# Mutating a minibinder against a metallo-beta-lactamase domain

The target is a metallo-beta-lactamase domain-containing protein from Sulfuracidifex tepidarius.

Target sequence: MSLARIGKGTFMIELRQLGDYNVYLVEDKDGDFILIDSGNGSAINYIINSIMTLLGDKKRLKYFILLSNDEREAGGANVIYNVFTPIIISHSLIAKMVRSGKGMNGEIPPAPVNMEIRDKSYELENELTLKLAYHLASPHIIAATKDIVFSGTITDVSPLPRKTLCTIETCIKG

Starting binder: SLEDVAKPALKFAKKYLGKKRFKKFRRKFKSSFRKLIKKLKKKFKAGLLTSDEREDAFADAFYDALQEFDRKDKR

A model of the two together, with the target as the first chain:
Amino acid sequence: MSLARIGKGTFMIELRQLGDYNVYLVEDKDGDFILIDSGNGSAINYIINSIMTLLGDKKRLKYFILLSNDEREAGGANVIYNVFTPIIISHSLIAKMVRSGKGMNGEIPPAPVNMEIRDKSYELENELTLKLAYHLASPHIIAATKDIVFSGTITDVSPLPRKTLCTIETCIKG
Amino acid sequence: SLEDVAKPALKFAKKYLGKKRFKKFRRKFKSSFRKLIKKLKKKFKAGLLTSDEREDAFADAFYDALQEFDRKDKR
């Protein structure tokens, strides 16, 4: 069971059994998709195949949100860009690091960042709210649909490869 | 605690700027950060801030300063 619906138009690619970290997909009103994170790179082919199974068309992956430059979240970003060429979005403070291949604790394959979020809150396609956050003083994004908050591995109290589902208020506080 | 936020923030700034520019950044903002920490501790003792609010205020100010420094240093 690799691809699971976890809410309205919201999907998770379960990667823990493959030694990687979960990634998420959110369908917008037009039937295009927003990817959240990319894992550490070790299961990137599985991630690509799962995305293609859900989407059927590479062009339907319109946006790709990097919640942080943690290698567990951004490790597959280079390959995602090469395959899908989505608009890559990140916190403005981490964009330079992602472009130069600098992860939080090590190197990541460099990837473009096409859109930098500088405002504390940004509405993407009326489907995702992106908020700037600084848990443990690490710049990152917390993303949320109406029902689900994507807080990333930095704010996850468990070191295991799974994103925590919580309200924006709860996740921002840690 | 503010130390729990300050240490990772300085680590990020060092990686973001590199060793040489980080030393400049620290020198330029050392006094301002000391004053900020003192002010936030005072407000916390007075019950005007929660622990989370104090840490958020520090991080906001720190990263505003980092972005301002990076813009002015003409990279």

All structures and binding changes here come from computer predictions, with nothing measured at the bench.

## Round 1: Y16A and Q67S

Would Y16A with Q67S likely compromise the binder's hold on the target? Yes, the predicted hold is far weaker. Y16, in the binder's first helix, packs against target L93, K96 and M97. Q67, in its third helix, touches target L93 and hydrogen bonds to S92. The shorter replacements probably cannot reach these partners, and the variant has no reliable docked position. The starting design remains the running best.

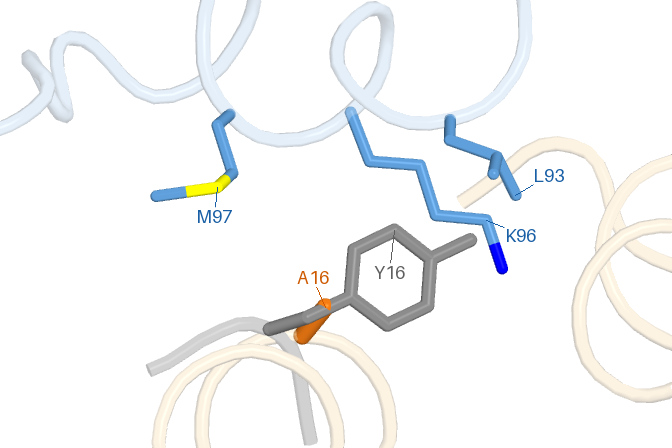
Y16A beside target L93, K96 and M97, with the old side chain gray, the new one orange and target residues blue. Throughout, dashed lines are the polar contacts of just the one model drawn; a bond that most other predictions lack is treated as absent in the text.

## Round 2: V5G and Y63E

How is binding affected by V5G and Y63E? Negatively, the prediction says. Binder V5, in the first helix, only grazes target A137. Y63, in the third, lies against target L93, Y134, A137 and P139 and hydrogen bonds to the A137 backbone. Glutamate would bring charge to this largely nonpolar patch, while glycine may loosen its helix. No dependable pose emerges, and both mutations are dropped.

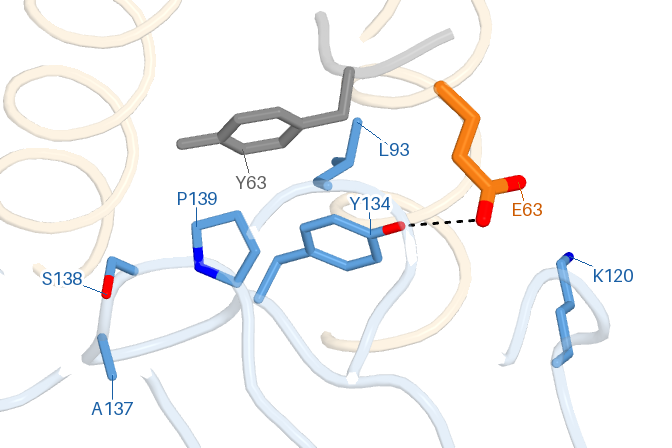
Y63E with target L93, K120, Y134, A137, S138 and P139.

## Round 3: Y63Q and L66V

Compare the Y63Q, L66V variant with the running best: which should bind more tightly? The running best, by a wide margin. Glutamine is neutral but lacks the broad ring of Y63, and valine is shorter than binder L66, which rests on target L93 from the third helix. Both may leave L93 less covered, though the variant's placement is too uncertain to tell.

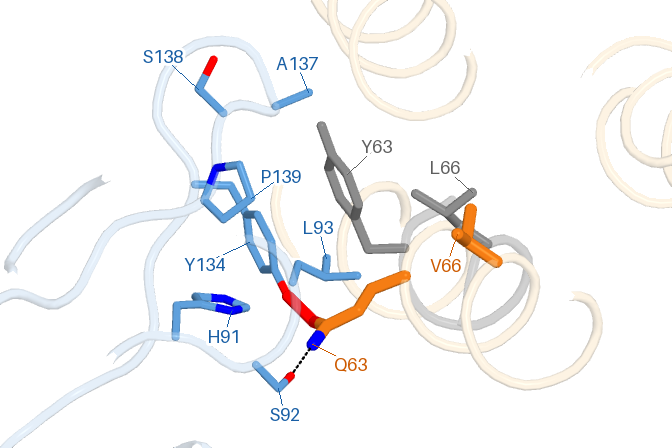
Y63Q and L66V near target S92, L93, Y134, A137 and P139.

## Round 4: L66Y and D70P

Would L66Y with D70P be expected to weaken the hold? Yes, severely. Tyrosine may be too bulky for the spot where L66 meets target L93. Binder D70 has no lasting target contact, but proline lacks a backbone NH and could distort the third helix. With no trustworthy pose to separate these possibilities, the pair is discarded.

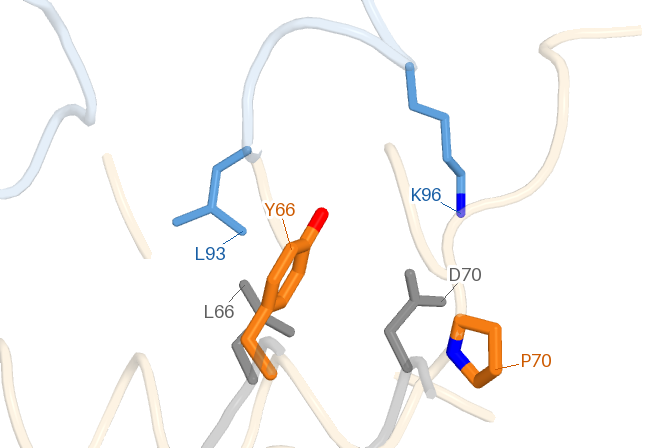
L66Y and D70P laid onto the earlier design's pose, beside target L93 and K96.

## Round 5: R21F and Y63S

What do R21F and Y63S do to predicted binding? They weaken it. Binder R21, in the second helix, sits near target K96, so phenylalanine removes a possible repulsion between positive charges. Serine, however, is much too short to reproduce the packing of Y63, which may outweigh any relief. The variant cannot be placed with confidence and is set aside.

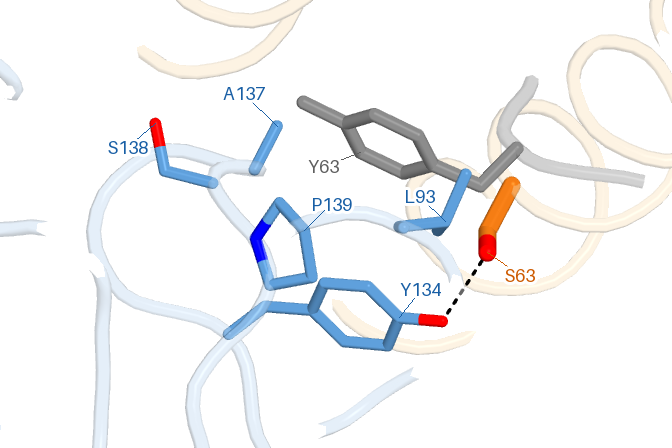
Y63S with target L93, Y134, A137, S138 and P139.

## Round 6: F12L and A59F

Which is predicted to bind more tightly, the F12L, A59F variant or the running best? The running best, by far. Binder F12, in the first helix, packs against target L93, M97 and P139, while A59, in the third, meets target Y134. Leucine may underfill the first site, or a rigid ring may crowd the second. No convincing pose settles the matter.

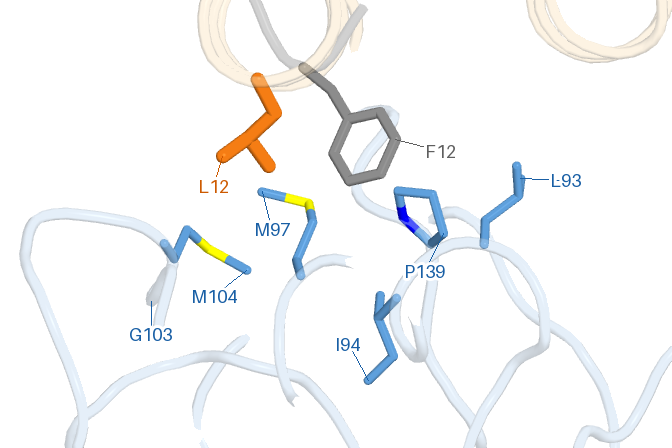
F12L laid onto the earlier design's pose, among target L93, I94, M97, G103, M104 and P139.

## Round 7: F12M and D52W

Are F12M and D52W likely to loosen the binder's grip? Yes, it probably loosens. Methionine is hydrophobic but lacks the flat face that F12 offers target M97 and P139. Binder D52, in the third helix, makes no consistent target contact, and the effect of tryptophan there is unclear. Docking is uncertain, and the starting design stays.

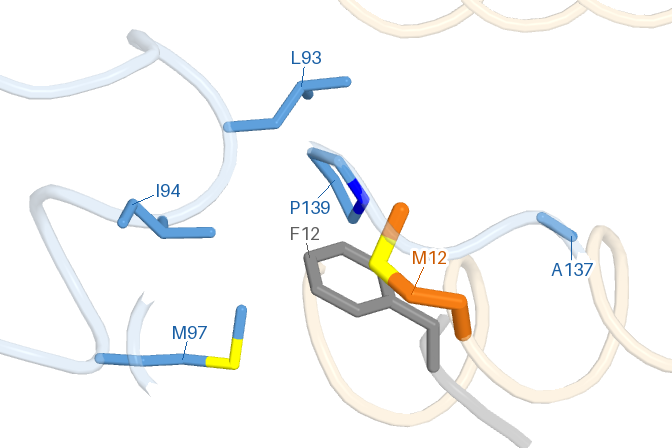
F12M with target L93, I94, M97, A137 and P139.

## Round 8: V5T and A59R

How does binding respond to V5T and A59R? Very positively, in the prediction. Binder T5 gives up valine's faint touch on target A137. R59 packs against target Y134 as alanine did, and its long, flexible side chain may lie better along that ring. Yet binder K15 loses its packing on target M97, as does Y63 on P139, so the contacts do not explain so large a gain. This variant becomes the running best.

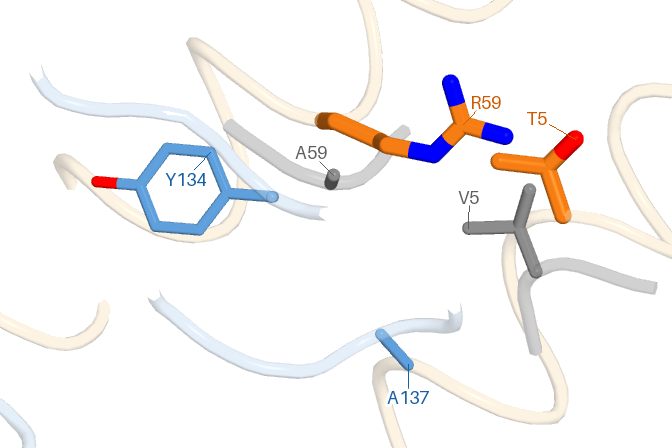
A59R and V5T with target Y134 and A137.

## Round 9: F12M and Y63V

Set the F12M, Y63V variant against the running best: which should hold on better? The running best, by a large margin. Binder F12 now contacts target M97 and P139, and Y63 contacts L93, Y134 and A137. Both replacements are nonpolar, but neither has a ring, and valine cannot make the side-chain hydrogen bond to A137. The variant finds no reliable pose, which suggests that hydrophobicity alone is not enough.

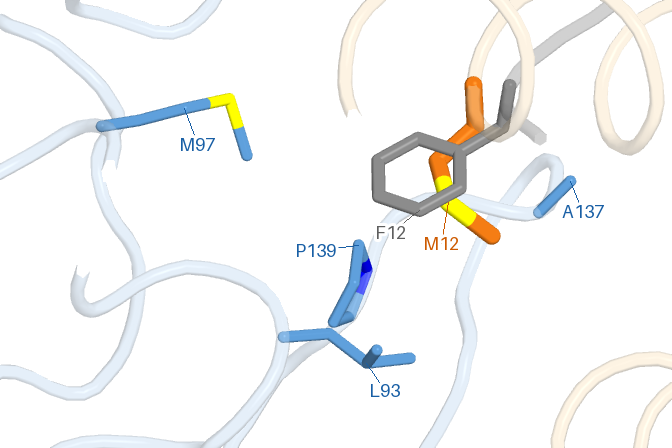
F12M beside target L93, M97, A137 and P139.

## Round 10: Y63W and Q67R

Would Y63W with Q67R likely undermine the hold? Yes, the expected loss is large. Tryptophan keeps binder position 63 aromatic, but it is bigger and lacks tyrosine's hydroxyl. Arginine may disrupt the Q67 hydrogen bond to target S92 and add positive charge near target R118. No confident placement results, and neither mutation is kept.

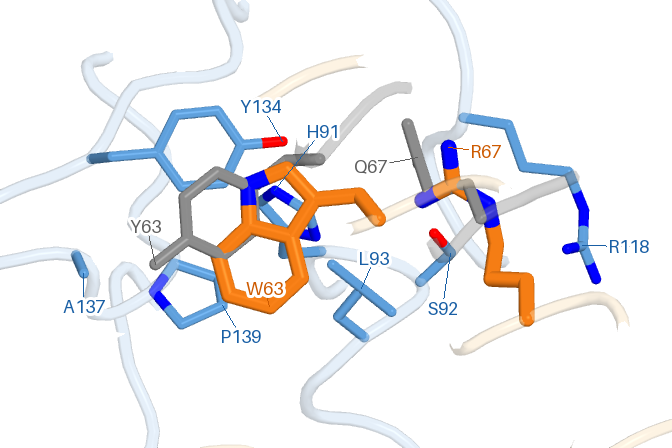
Q67R and Y63W near target S92, L93, R118, Y134, A137 and P139.

## Round 11: Y16E and R21F

How is modelled binding affected by Y16E and R21F? Very negatively. Binder Y16 packs against target L93 and K96 and has a backbone hydrogen bond with K96, whereas E16 merely brushes L93, K96 and M97. F21 ends the charge repulsion with K96 but makes no stable contact. The ring's packing seems to matter more than better charge matching, and the running best stands.

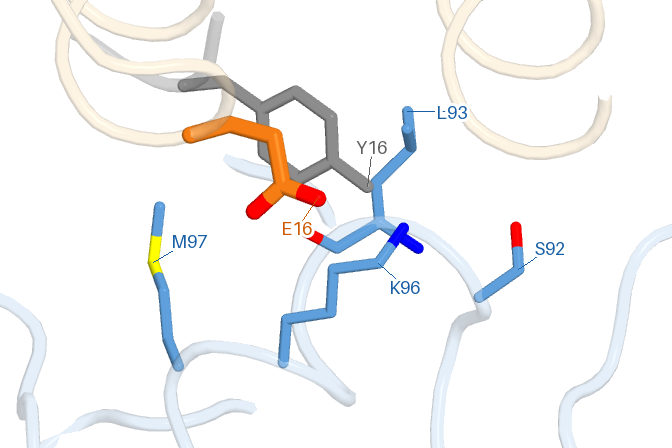
Y16E with target S92, L93, K96 and M97.

## Round 12: P8V and L66D

Between the P8V, L66D variant and the running best, which is the tighter predicted binder? The running best, by a long way. Binder P8, in the first helix, only skims target A137. Aspartate at 66 would put a charge against target L93 in place of a leucine, making it the likelier cause. The variant's pose is too doubtful to confirm this.

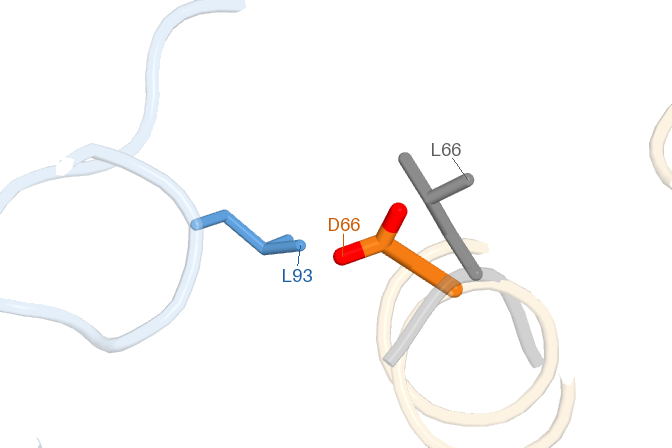
L66D laid onto the earlier design's pose, beside target L93.

## Round 13: Y16F and R59L

Would Y16F with R59L likely compromise the hold? Unlikely; it probably tightens. Binder F16 loses the backbone hydrogen bond with target K96 but packs against M97 as well as L93 and K96. L59 keeps target Y134 and adds A137. Both sites appear to welcome nonpolar surface.

Elsewhere, binder P8 settles onto A137, and K15 regains M97 and forms a backbone hydrogen bond with target K102. Y63 loses its packing on A137, and Q67 its bond to S92. Both mutations enter the running best.

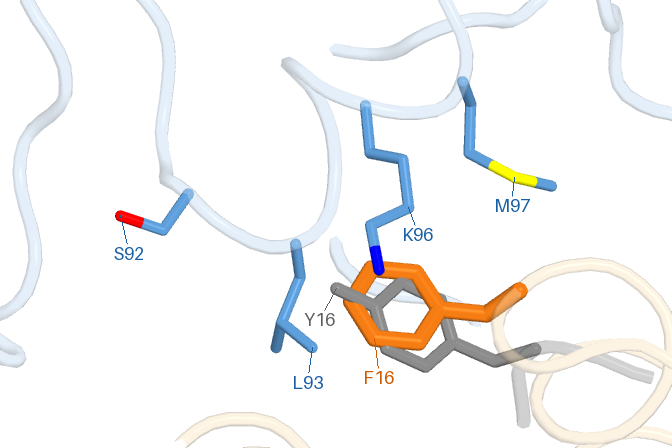
Y16F with target S92, L93, K96 and M97.

## Round 14: F12Y and K19P

What happens to binding with F12Y and K19P? It is predicted to improve. Binder Y12 keeps phenylalanine's packing on target M97, S138 and P139, adds M104, and hydrogen bonds to the L93 backbone. Its hydroxyl plausibly anchors a ring that already fits. Position 19, in the second helix, has no persistent target contact as lysine or proline, though proline could affect the fold. Binder Q67 also recovers its bond to target S92 and gains one to the R118 backbone. The pair is carried forward.

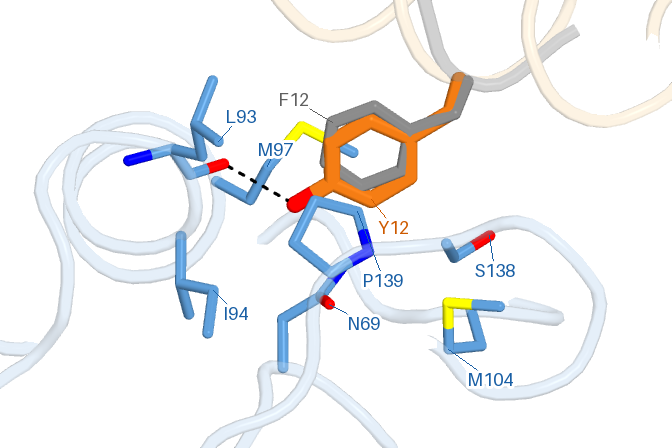
F12Y among target N69, L93, I94, M97, M104, S138 and P139.

## Round 15: P8Y and L59W

Compare the P8Y, L59W variant with the running best: which is expected to bind more tightly? The running best, by a wide margin. Binder Y8 still packs against target A137, and W59 against Y134 and A137, so the added bulk gains no new packing partners. Binder D64 also loses a salt bridge with target K120, perhaps because the large rings shift the third helix. Both mutations are dropped.

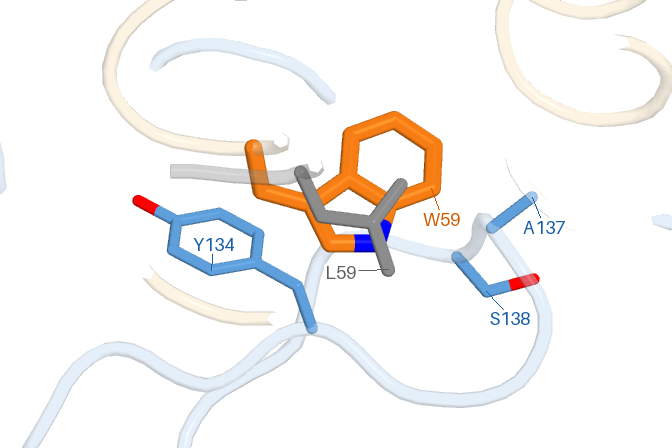
L59W with target Y134, A137 and S138.

## What this target wants from a binder

The best design overall comes from round 14 and carries V5T, F12Y, Y16F, K19P and A59L. Its interface is confidently modelled, and it is predicted to bind far better than the start.

Final binder: SLEDTAKPALKYAKKFLGPKRFKKFRRKFKSSFRKLIKKLKKKFKAGLLTSDEREDAFLDAFYDALQEFDRKDKR

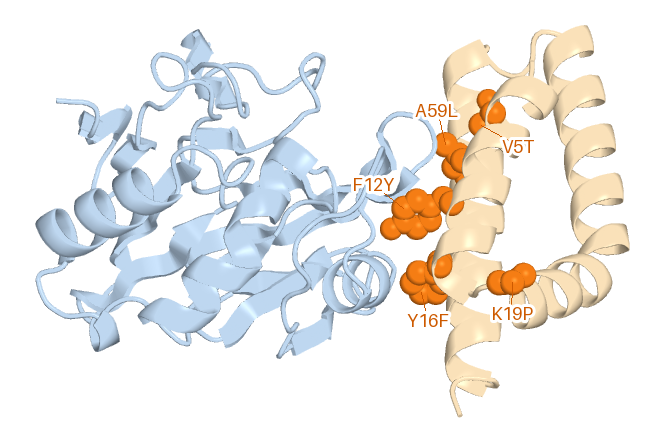
The whole final complex, with the target pale blue, the binder pale orange and side chains that differ from the start as orange spheres.

Mutations always come in pairs here, so lessons about single positions are inferences. The predictions favor aromatic rings over the target's L93, M97, Y134, A137 and P139 surface: tyrosine at binder positions 12 and 63, each hydrogen bonding to target backbone, and phenylalanine at 16. Beside these, they favor leucine at 66 against target L93, and leucine or arginine at 59 against Y134.

Polar binder residues line the edge of the final interface. Q67 bonds to target S92 and R118, K15 to K102 and M104, and salt bridges join D60 and D64 to K120 and D70 to K96.

The predictions argue against losing the ring at 12 or 16, replacing Y63, L66 or Q67, putting bulky aromatics at 8 or 59, and placing acids on the nonpolar patch or proline in the third helix.